# Mutating a minibinder against the flagellar chaperone FliS

The target is the flagellar secretion chaperone FliS from a Bacillota bacterium: MIATAHNRYMEVQVQTAPPENLVLMLYDGAIRFATQAKADLAAGNREAAHNNLTRAQDIMGELMGSLNMELGEIAENLFSLYEYMQYRLIEANIKRSAGHIDEVLQMLRELRQAWAEAVREYRGQSAGSARPGGNMNGGR

The starting design is a 71-residue minibinder: SILEEAKKLVKEALKNGATEKEIKKLIKEFLKENKEEVDEIKEEKGGYGFIHFLHLLLAQVIIYRQRRRRQ

Predicted starting complex, target first:
Amino acid sequence: MIATAHNRYMEVQVQTAPPENLVLMLYDGAIRFATQAKADLAAGNREAAHNNLTRAQDIMGELMGSLNMELGEIAENLFSLYEYMQYRLIEANIKRSAGHIDEVLQMLRELRQAWAEAVREYRGQSAGSARPGGNMNGGR
Amino acid sequence: SILEEAKKLVKEALKNGATEKEIKKLIKEFLKENKEEVDEIKEEKGGYGFIHFLHLLLAQVIIYRQRRRRQ
């Protein structure tokens, strides 16, 4: 179920969703897989934990590949953070460490919140000073 | 560049103990005061590129806290 959904989720969403929503979906996917992996470890389900951590690792790779490195050092700093997070998930898989997973989950939630706030700021600047009846705003 | 100026502003505020809320306010004020240059970024890089720019600034908060946690 989860493996099939991962591949088809990415293909369908890329074709139909605004690009800013694709990044939110990557964060949500990584959070979901890492959260399930922690539950799998607590239940002693090592194979399931491995599979879910591998999926989260793959999503970290997608996030790293999505960065526009033309933005310079600031993009490199975020790339390095993603790289650290991916490394921590790999270590969590090897050591079966819920603590490593919790560390990555906290950072994923913070990064997701920052992305959502960036989207709101962009849409707020596009909306102008007053709230129209909603029919002039094209963004979602 | 406006991106480097914004980055320096955020990093200095974090060093001086600014909270996440204060950083967000600082970014909003900076964008308002530099609206023409911000609009050029939106035209050149599109809405998606602008969102990436903002996200990178906000991510400095997370990066700064991660580095401090290692101590």

The site on FliS is mostly helical. Its hydrophobic surface includes Ile74, Leu78, Leu81, Leu111 and Trp115, bordered by acidic Glu73, Glu110 and Glu117 and a loop at Leu67 and Asn68. The binder lays helix 3 along this surface, with helices 1 and 2 touching the edges.

Every structure and outcome here comes from prediction, and nothing has been measured. Each mutant is made from, and compared with, the parent sequence, meaning the best design so far.

## L3R

Leu3, in binder helix 1, rests against target Leu71. With arginine here, predicted affinity decreases sharply. The mutant has no reliable binding pose; a charged group is probably a poor substitute in this hydrophobic contact.

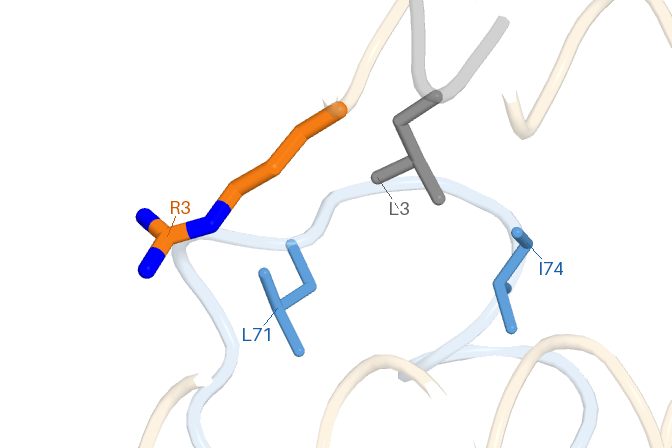
L3R beside target Leu71 and Ile74, with the old side chain gray, the new one orange and target residues blue. These views use one predicted model apiece and draw its polar contacts as dashes; only those that persist from model to model count as bonds in the text.

## A59D

Ala59, in binder helix 3, touches target Leu78. The aspartate mutant scores far below the parent sequence and cannot be placed with confidence. Burying a carboxylate against leucine is the likely cost.

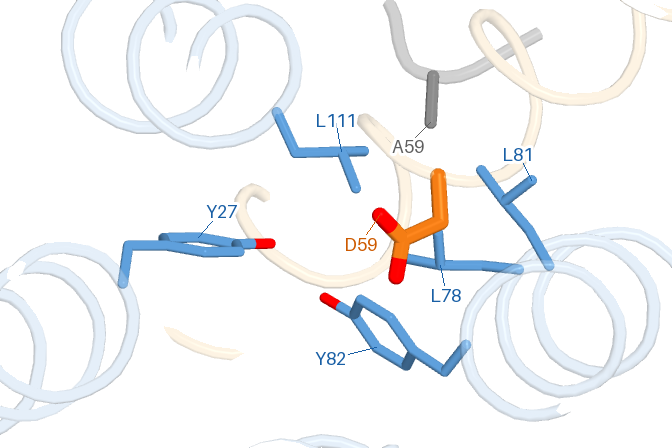
A59D overlaid on the parent pose, near target Leu78, Leu81 and Leu111.

## L31N

Binder Leu31 lies in helix 2, against target Glu121. On changing it to asparagine, the modelled interface deteriorates badly. No convincing pose emerges, perhaps because the shorter, polar side chain cannot reproduce leucine's packing.

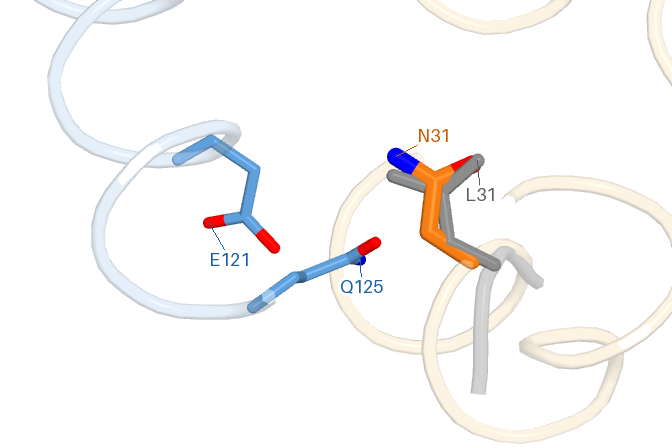
L31N overlaid on the parent pose, with target Glu121 and Gln125.

## H52Y

His52, in binder helix 3, leans on target Trp115. Tyrosine brings a large decrease in predicted affinity. The pose becomes uncertain, and one plausible explanation is that the larger ring does not fit.

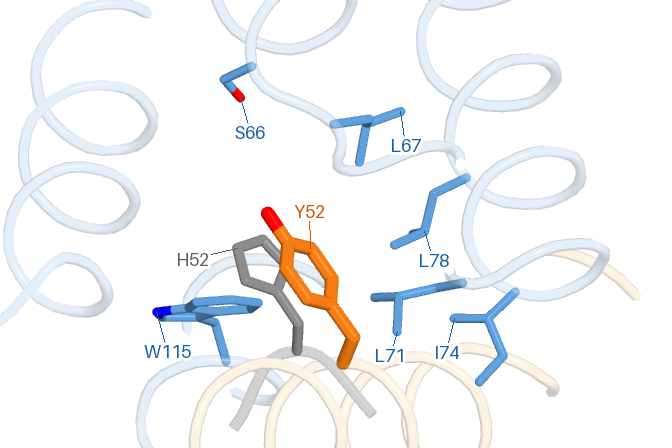
H52Y among target Ser66, Leu67 and Trp115.

## I63L

Further along helix 3, Ile63 meets target Asn77 and Leu81. Its isomer leucine scores below the parent sequence. Both partners are retained, so the contacts do not explain the loss.

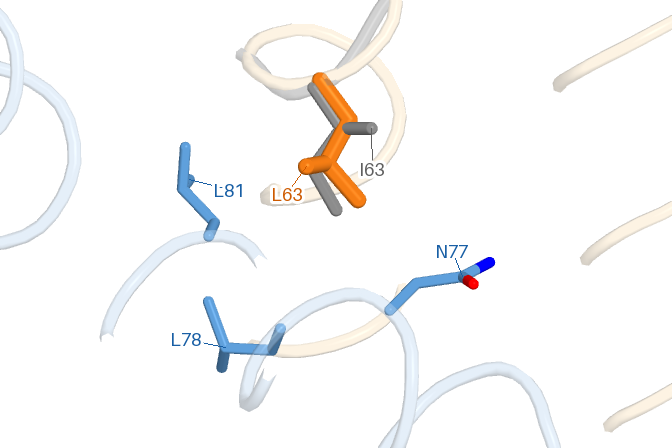
I63L with target Asn77, Leu78 and Leu81.

## L31K

This mutation puts lysine in place of binder Leu31, next to target Glu121. Predicted affinity decreases steeply, and no dependable pose remains despite the chance of a salt bridge. Taken with asparagine, this suggests that the position needs hydrophobic bulk, possibly to support the binder's own fold.

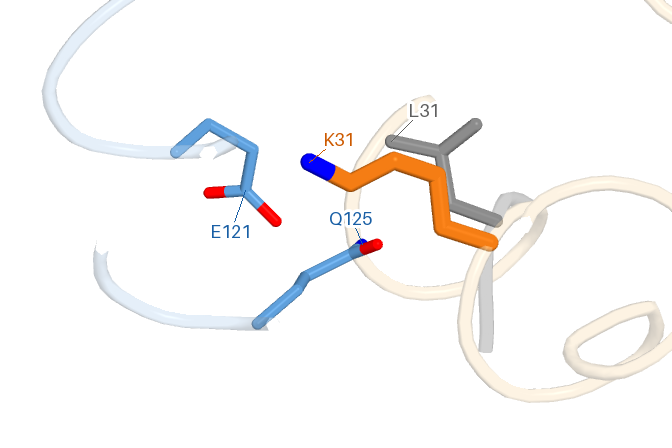
L31K overlaid on the parent pose, beside target Glu121 and Gln125.

## L57Q

Leu57, in binder helix 3, only grazes target Ile74. Glutamine scores far below the parent sequence, leaving the binding mode unresolved. So slight a contact hardly accounts for this; the leucine may help hold the binder's helices together.

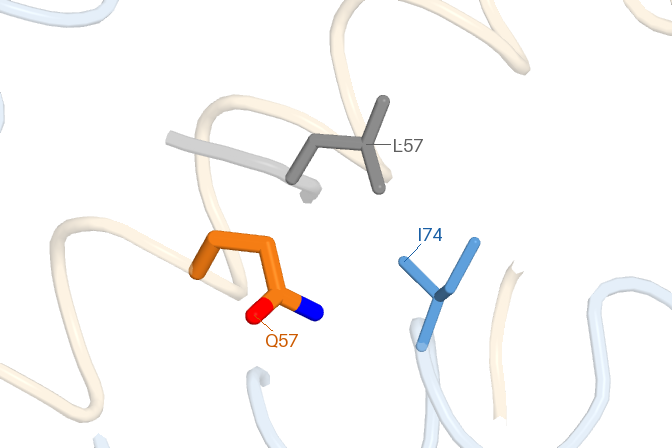
L57Q near target Ile74.

## H52Q

Here binder His52, which contacts target Trp115, becomes glutamine. Predicted affinity increases greatly, and this mutant becomes the parent sequence. Gln52 still touches target Trp115, adds Leu67, and hydrogen-bonds to the target backbone at Ser66 and Asn68. Binder Lys7 also gains a hydrogen bond to the backbone of target Leu71. A slim, flexible amide can probably reach main-chain groups around the loop that the rigid rings of histidine and tyrosine cannot.

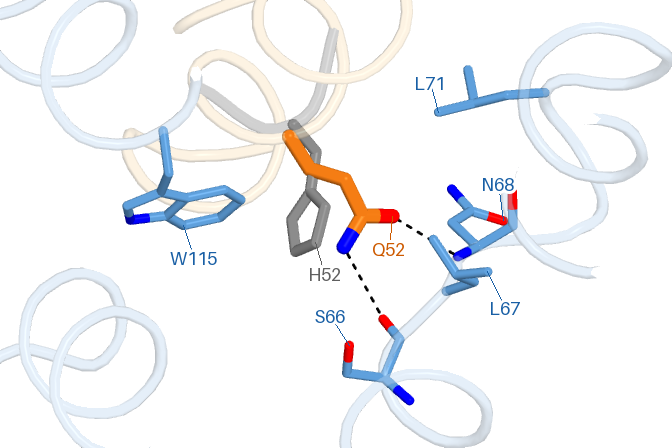
H52Q with target Ser66, Leu67, Asn68 and Trp115.

## K42E

Lys42, in binder helix 2, lies against target Tyr122 and hydrogen-bonds to Gln125. When its charge is reversed, the modelled interface deteriorates markedly. Glu42 keeps the tyrosine contact but loses the hydrogen bond, and binder Lys7 loses its bond to target Leu71. This acidic flank of FliS may also disfavor another carboxylate.

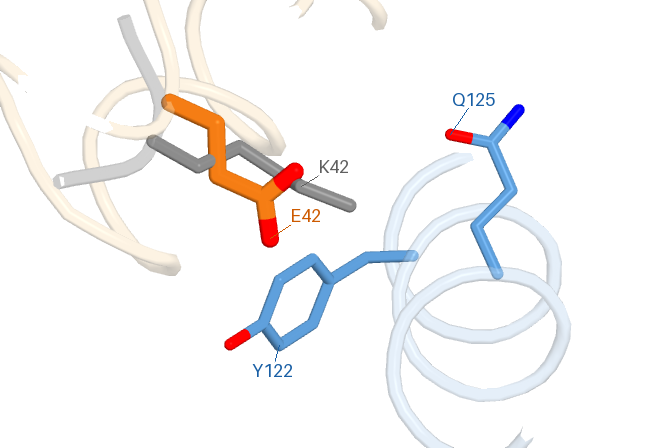
K42E beside target Tyr122 and Gln125.

## H55V

His55, midway along binder helix 3, hydrogen-bonds to the backbone of target Leu111 and touches Ala114 and Trp115. Valine scores far below the parent sequence. Of those partners it keeps only Trp115, and contacts shift around target Leu71 and Ile74. It likely lacks both the reach and the polar group this spot needs.

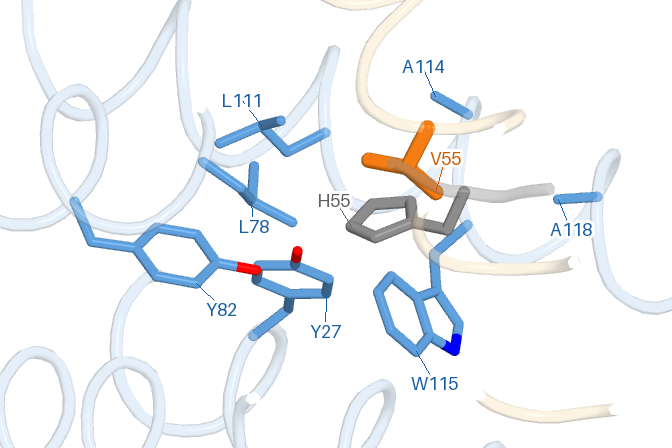
H55V among target Tyr27, Leu111, Ala114 and Trp115.

## Q66V

Near the end of helix 3, Gln66 contacts target Leu81 and Met107 and hydrogen-bonds to Glu103. Predicted affinity decreases with valine. Val66 keeps the packing and adds target Tyr84, which apparently does not repay the lost hydrogen bond.

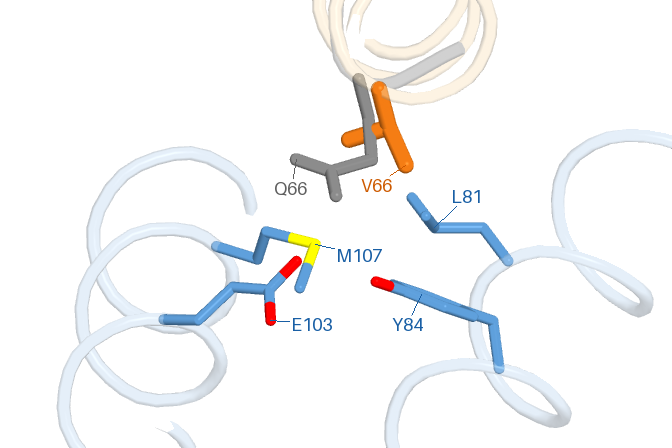
Q66V with target Leu81, Tyr84, Glu103 and Met107.

## L58E

Leu58, in binder helix 3, covers target Ala114. With glutamate, the modelled interface deteriorates severely. The new carboxylate sits close to target Glu117, probably trading hydrophobic contact for repulsion, and binder helix 2 loses contacts with target Glu121 and Tyr122.

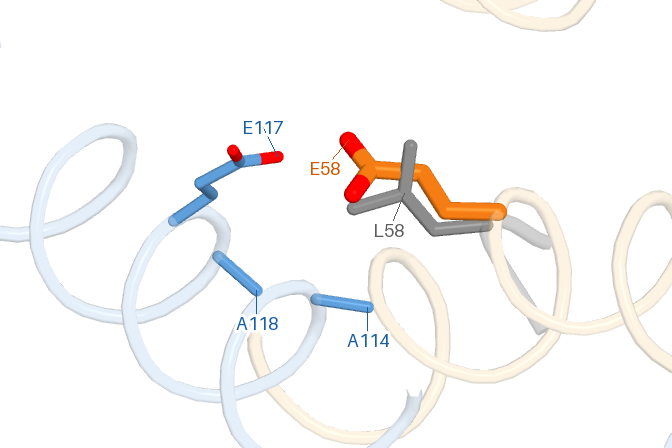
L58E near target Ala114, Glu117 and Ala118.

## R67S

Arg67, late in binder helix 3, hydrogen-bonds to target Asn77. The serine mutant scores below the parent sequence. Presumably too short to reach, Ser67 makes no lasting target contact, and binder Gln60 also loses its hydrogen bond to the backbone of target Ile74.

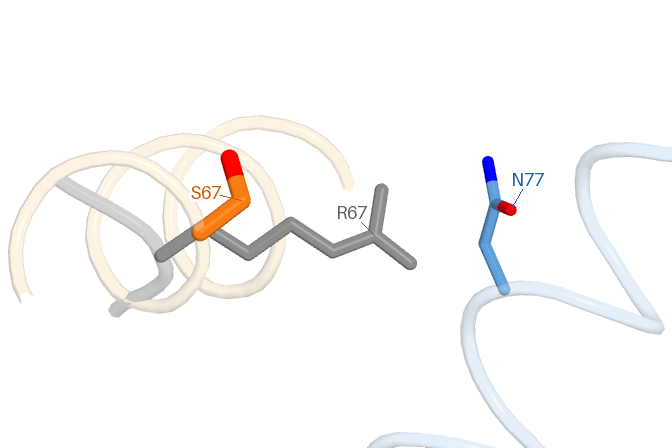
R67S beside target Asn77.

## F50M

Phe50, early in binder helix 3, sits against target Tyr122. Substituting methionine decreases predicted affinity. Met50 still meets the tyrosine, while target Glu121 loses contact with binder Leu54 and gains a salt bridge to binder Lys28. An aromatic ring may suit the tyrosine better than a flexible chain does.

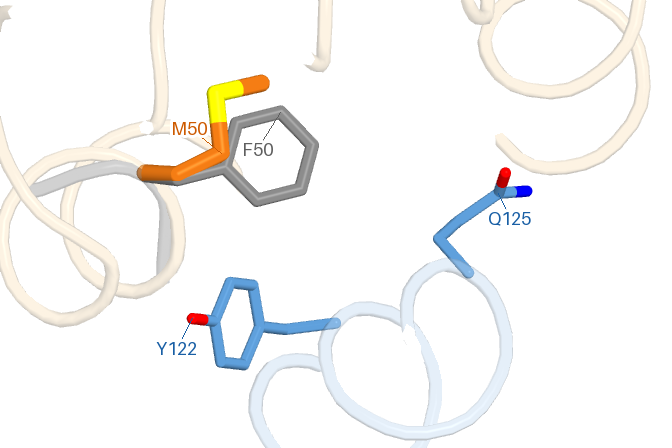
F50M with target Tyr122 and Gln125.

## I51L

Ile51, in binder helix 3, nestles among target Glu20, Trp115, Ala118, Val119 and Tyr122. Leucine scores far below the parent sequence. It keeps all these partners, but neighboring binder Gln52 loses its contacts with target Leu67 and Trp115 and its bond to Asn68. The altered branching may dislodge that glutamine.

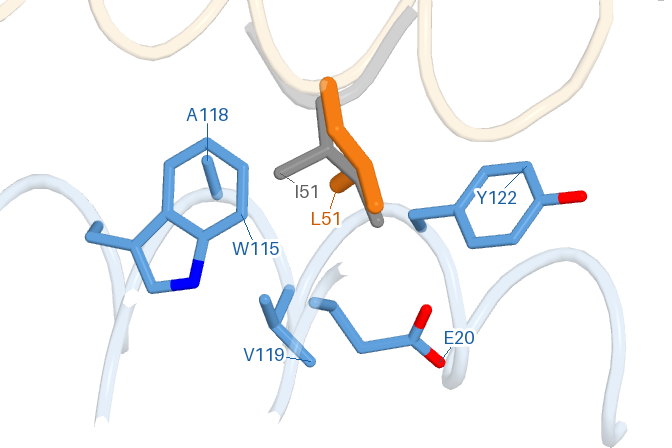
I51L among target Glu20, Trp115, Ala118, Val119 and Tyr122.

## K7H

Lys7, in binder helix 1, hydrogen-bonds to the backbone of target Leu71 and touches Ile74. With histidine the modelled interface improves, making K7H+H52Q the parent sequence. His7 gives up the hydrogen bond and lies against target Glu73 and Ile74. Binder Leu57 now meets target Ile74, while binder Phe53 and Gln60 lose interactions with it and binder Gln66 leaves target Met107. Packing around Ile74 may be better, though these mixed changes leave the cause unclear.

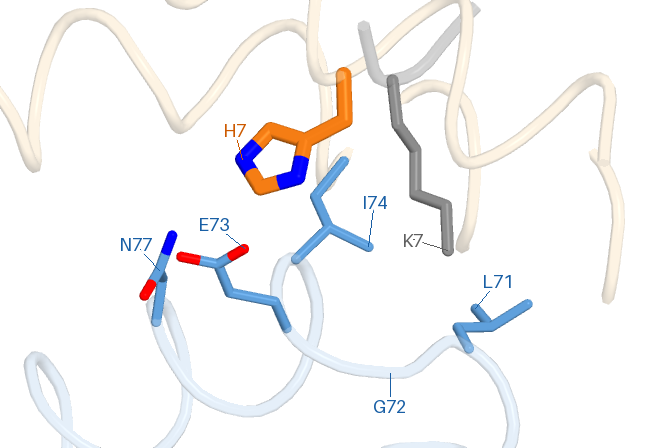
K7H beside target Leu71, Glu73 and Ile74.

## Y48F

Tyr48, early in binder helix 3, contacts target Pro19, Glu20, Val23 and Trp115. Predicted affinity is essentially unchanged with phenylalanine, and the parent sequence keeps tyrosine. The same contacts persist, suggesting that the ring matters more than the hydroxyl.

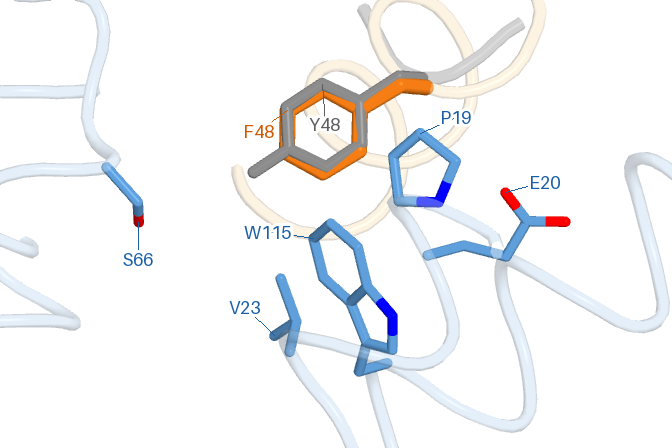
Y48F with target Pro19, Glu20, Val23 and Trp115.

## R65H

Arg65, in binder helix 3, forms a salt bridge with target Glu110. Histidine scores about level with the parent sequence and is not carried forward. His65 has no stable target partner, while binder Gln60 regains its bond to the backbone of target Ile74. Either the salt bridge contributes little or that gain offsets it.

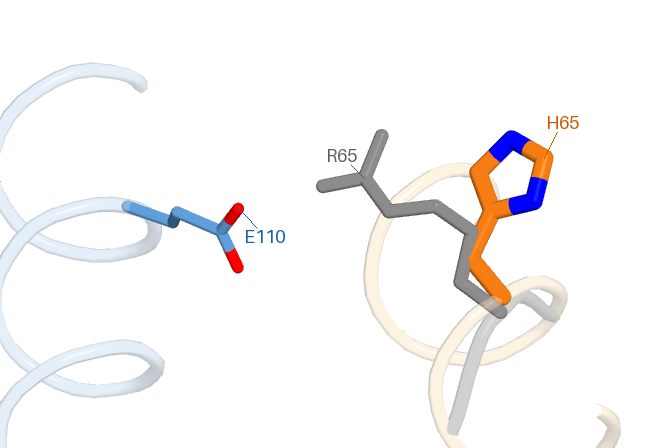
R65H near target Glu110.

## The final design: K7H+H52Q

The best design overall carries K7H+H52Q and scores far above the start, with a confidently predicted interface: SILEEAHKLVKEALKNGATEKEIKKLIKEFLKENKEEVDEIKEEKGGYGFIQFLHLLLAQVIIYRQRRRRQ

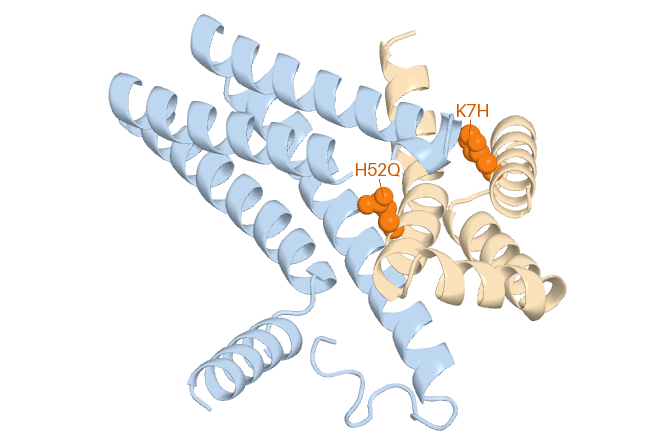
The final complex, with FliS pale blue, the binder pale orange and the side chains changed by K7H+H52Q as orange spheres.

## What FliS wants from a binder

The predictions favor an interface carried by binder helix 3, combining hydrophobic packing with hydrogen bonds to the target backbone. Around target Trp115 and Tyr122, they favor aromatic rings at binder positions 48 and 50 and isoleucine at 51. Binder Gln52 gives the largest gain and bonds to the backbone of target Ser66 in the final model, while binder His55 bonds to target Tyr27 and the backbone of Leu111.

Further along the binder, the preferences are leucine at 57 and 58, alanine over aspartate at 59, isoleucine at 63, and long polar side chains at 66 and 67. On its flanking helices, the models favor Leu3, His7, Leu31 and Lys42. The hydroxyl at 48 and the salt bridge at 65 appear dispensable.

The predictions disfavor polar or charged replacements at hydrophobic binder positions, even those with little target contact, and new carboxylates at 42 or 58. They also argue against tyrosine at 52, shortening the hydrogen-bonding side chains at 55, 66 and 67, and treating leucine as interchangeable with isoleucine at 51 or 63.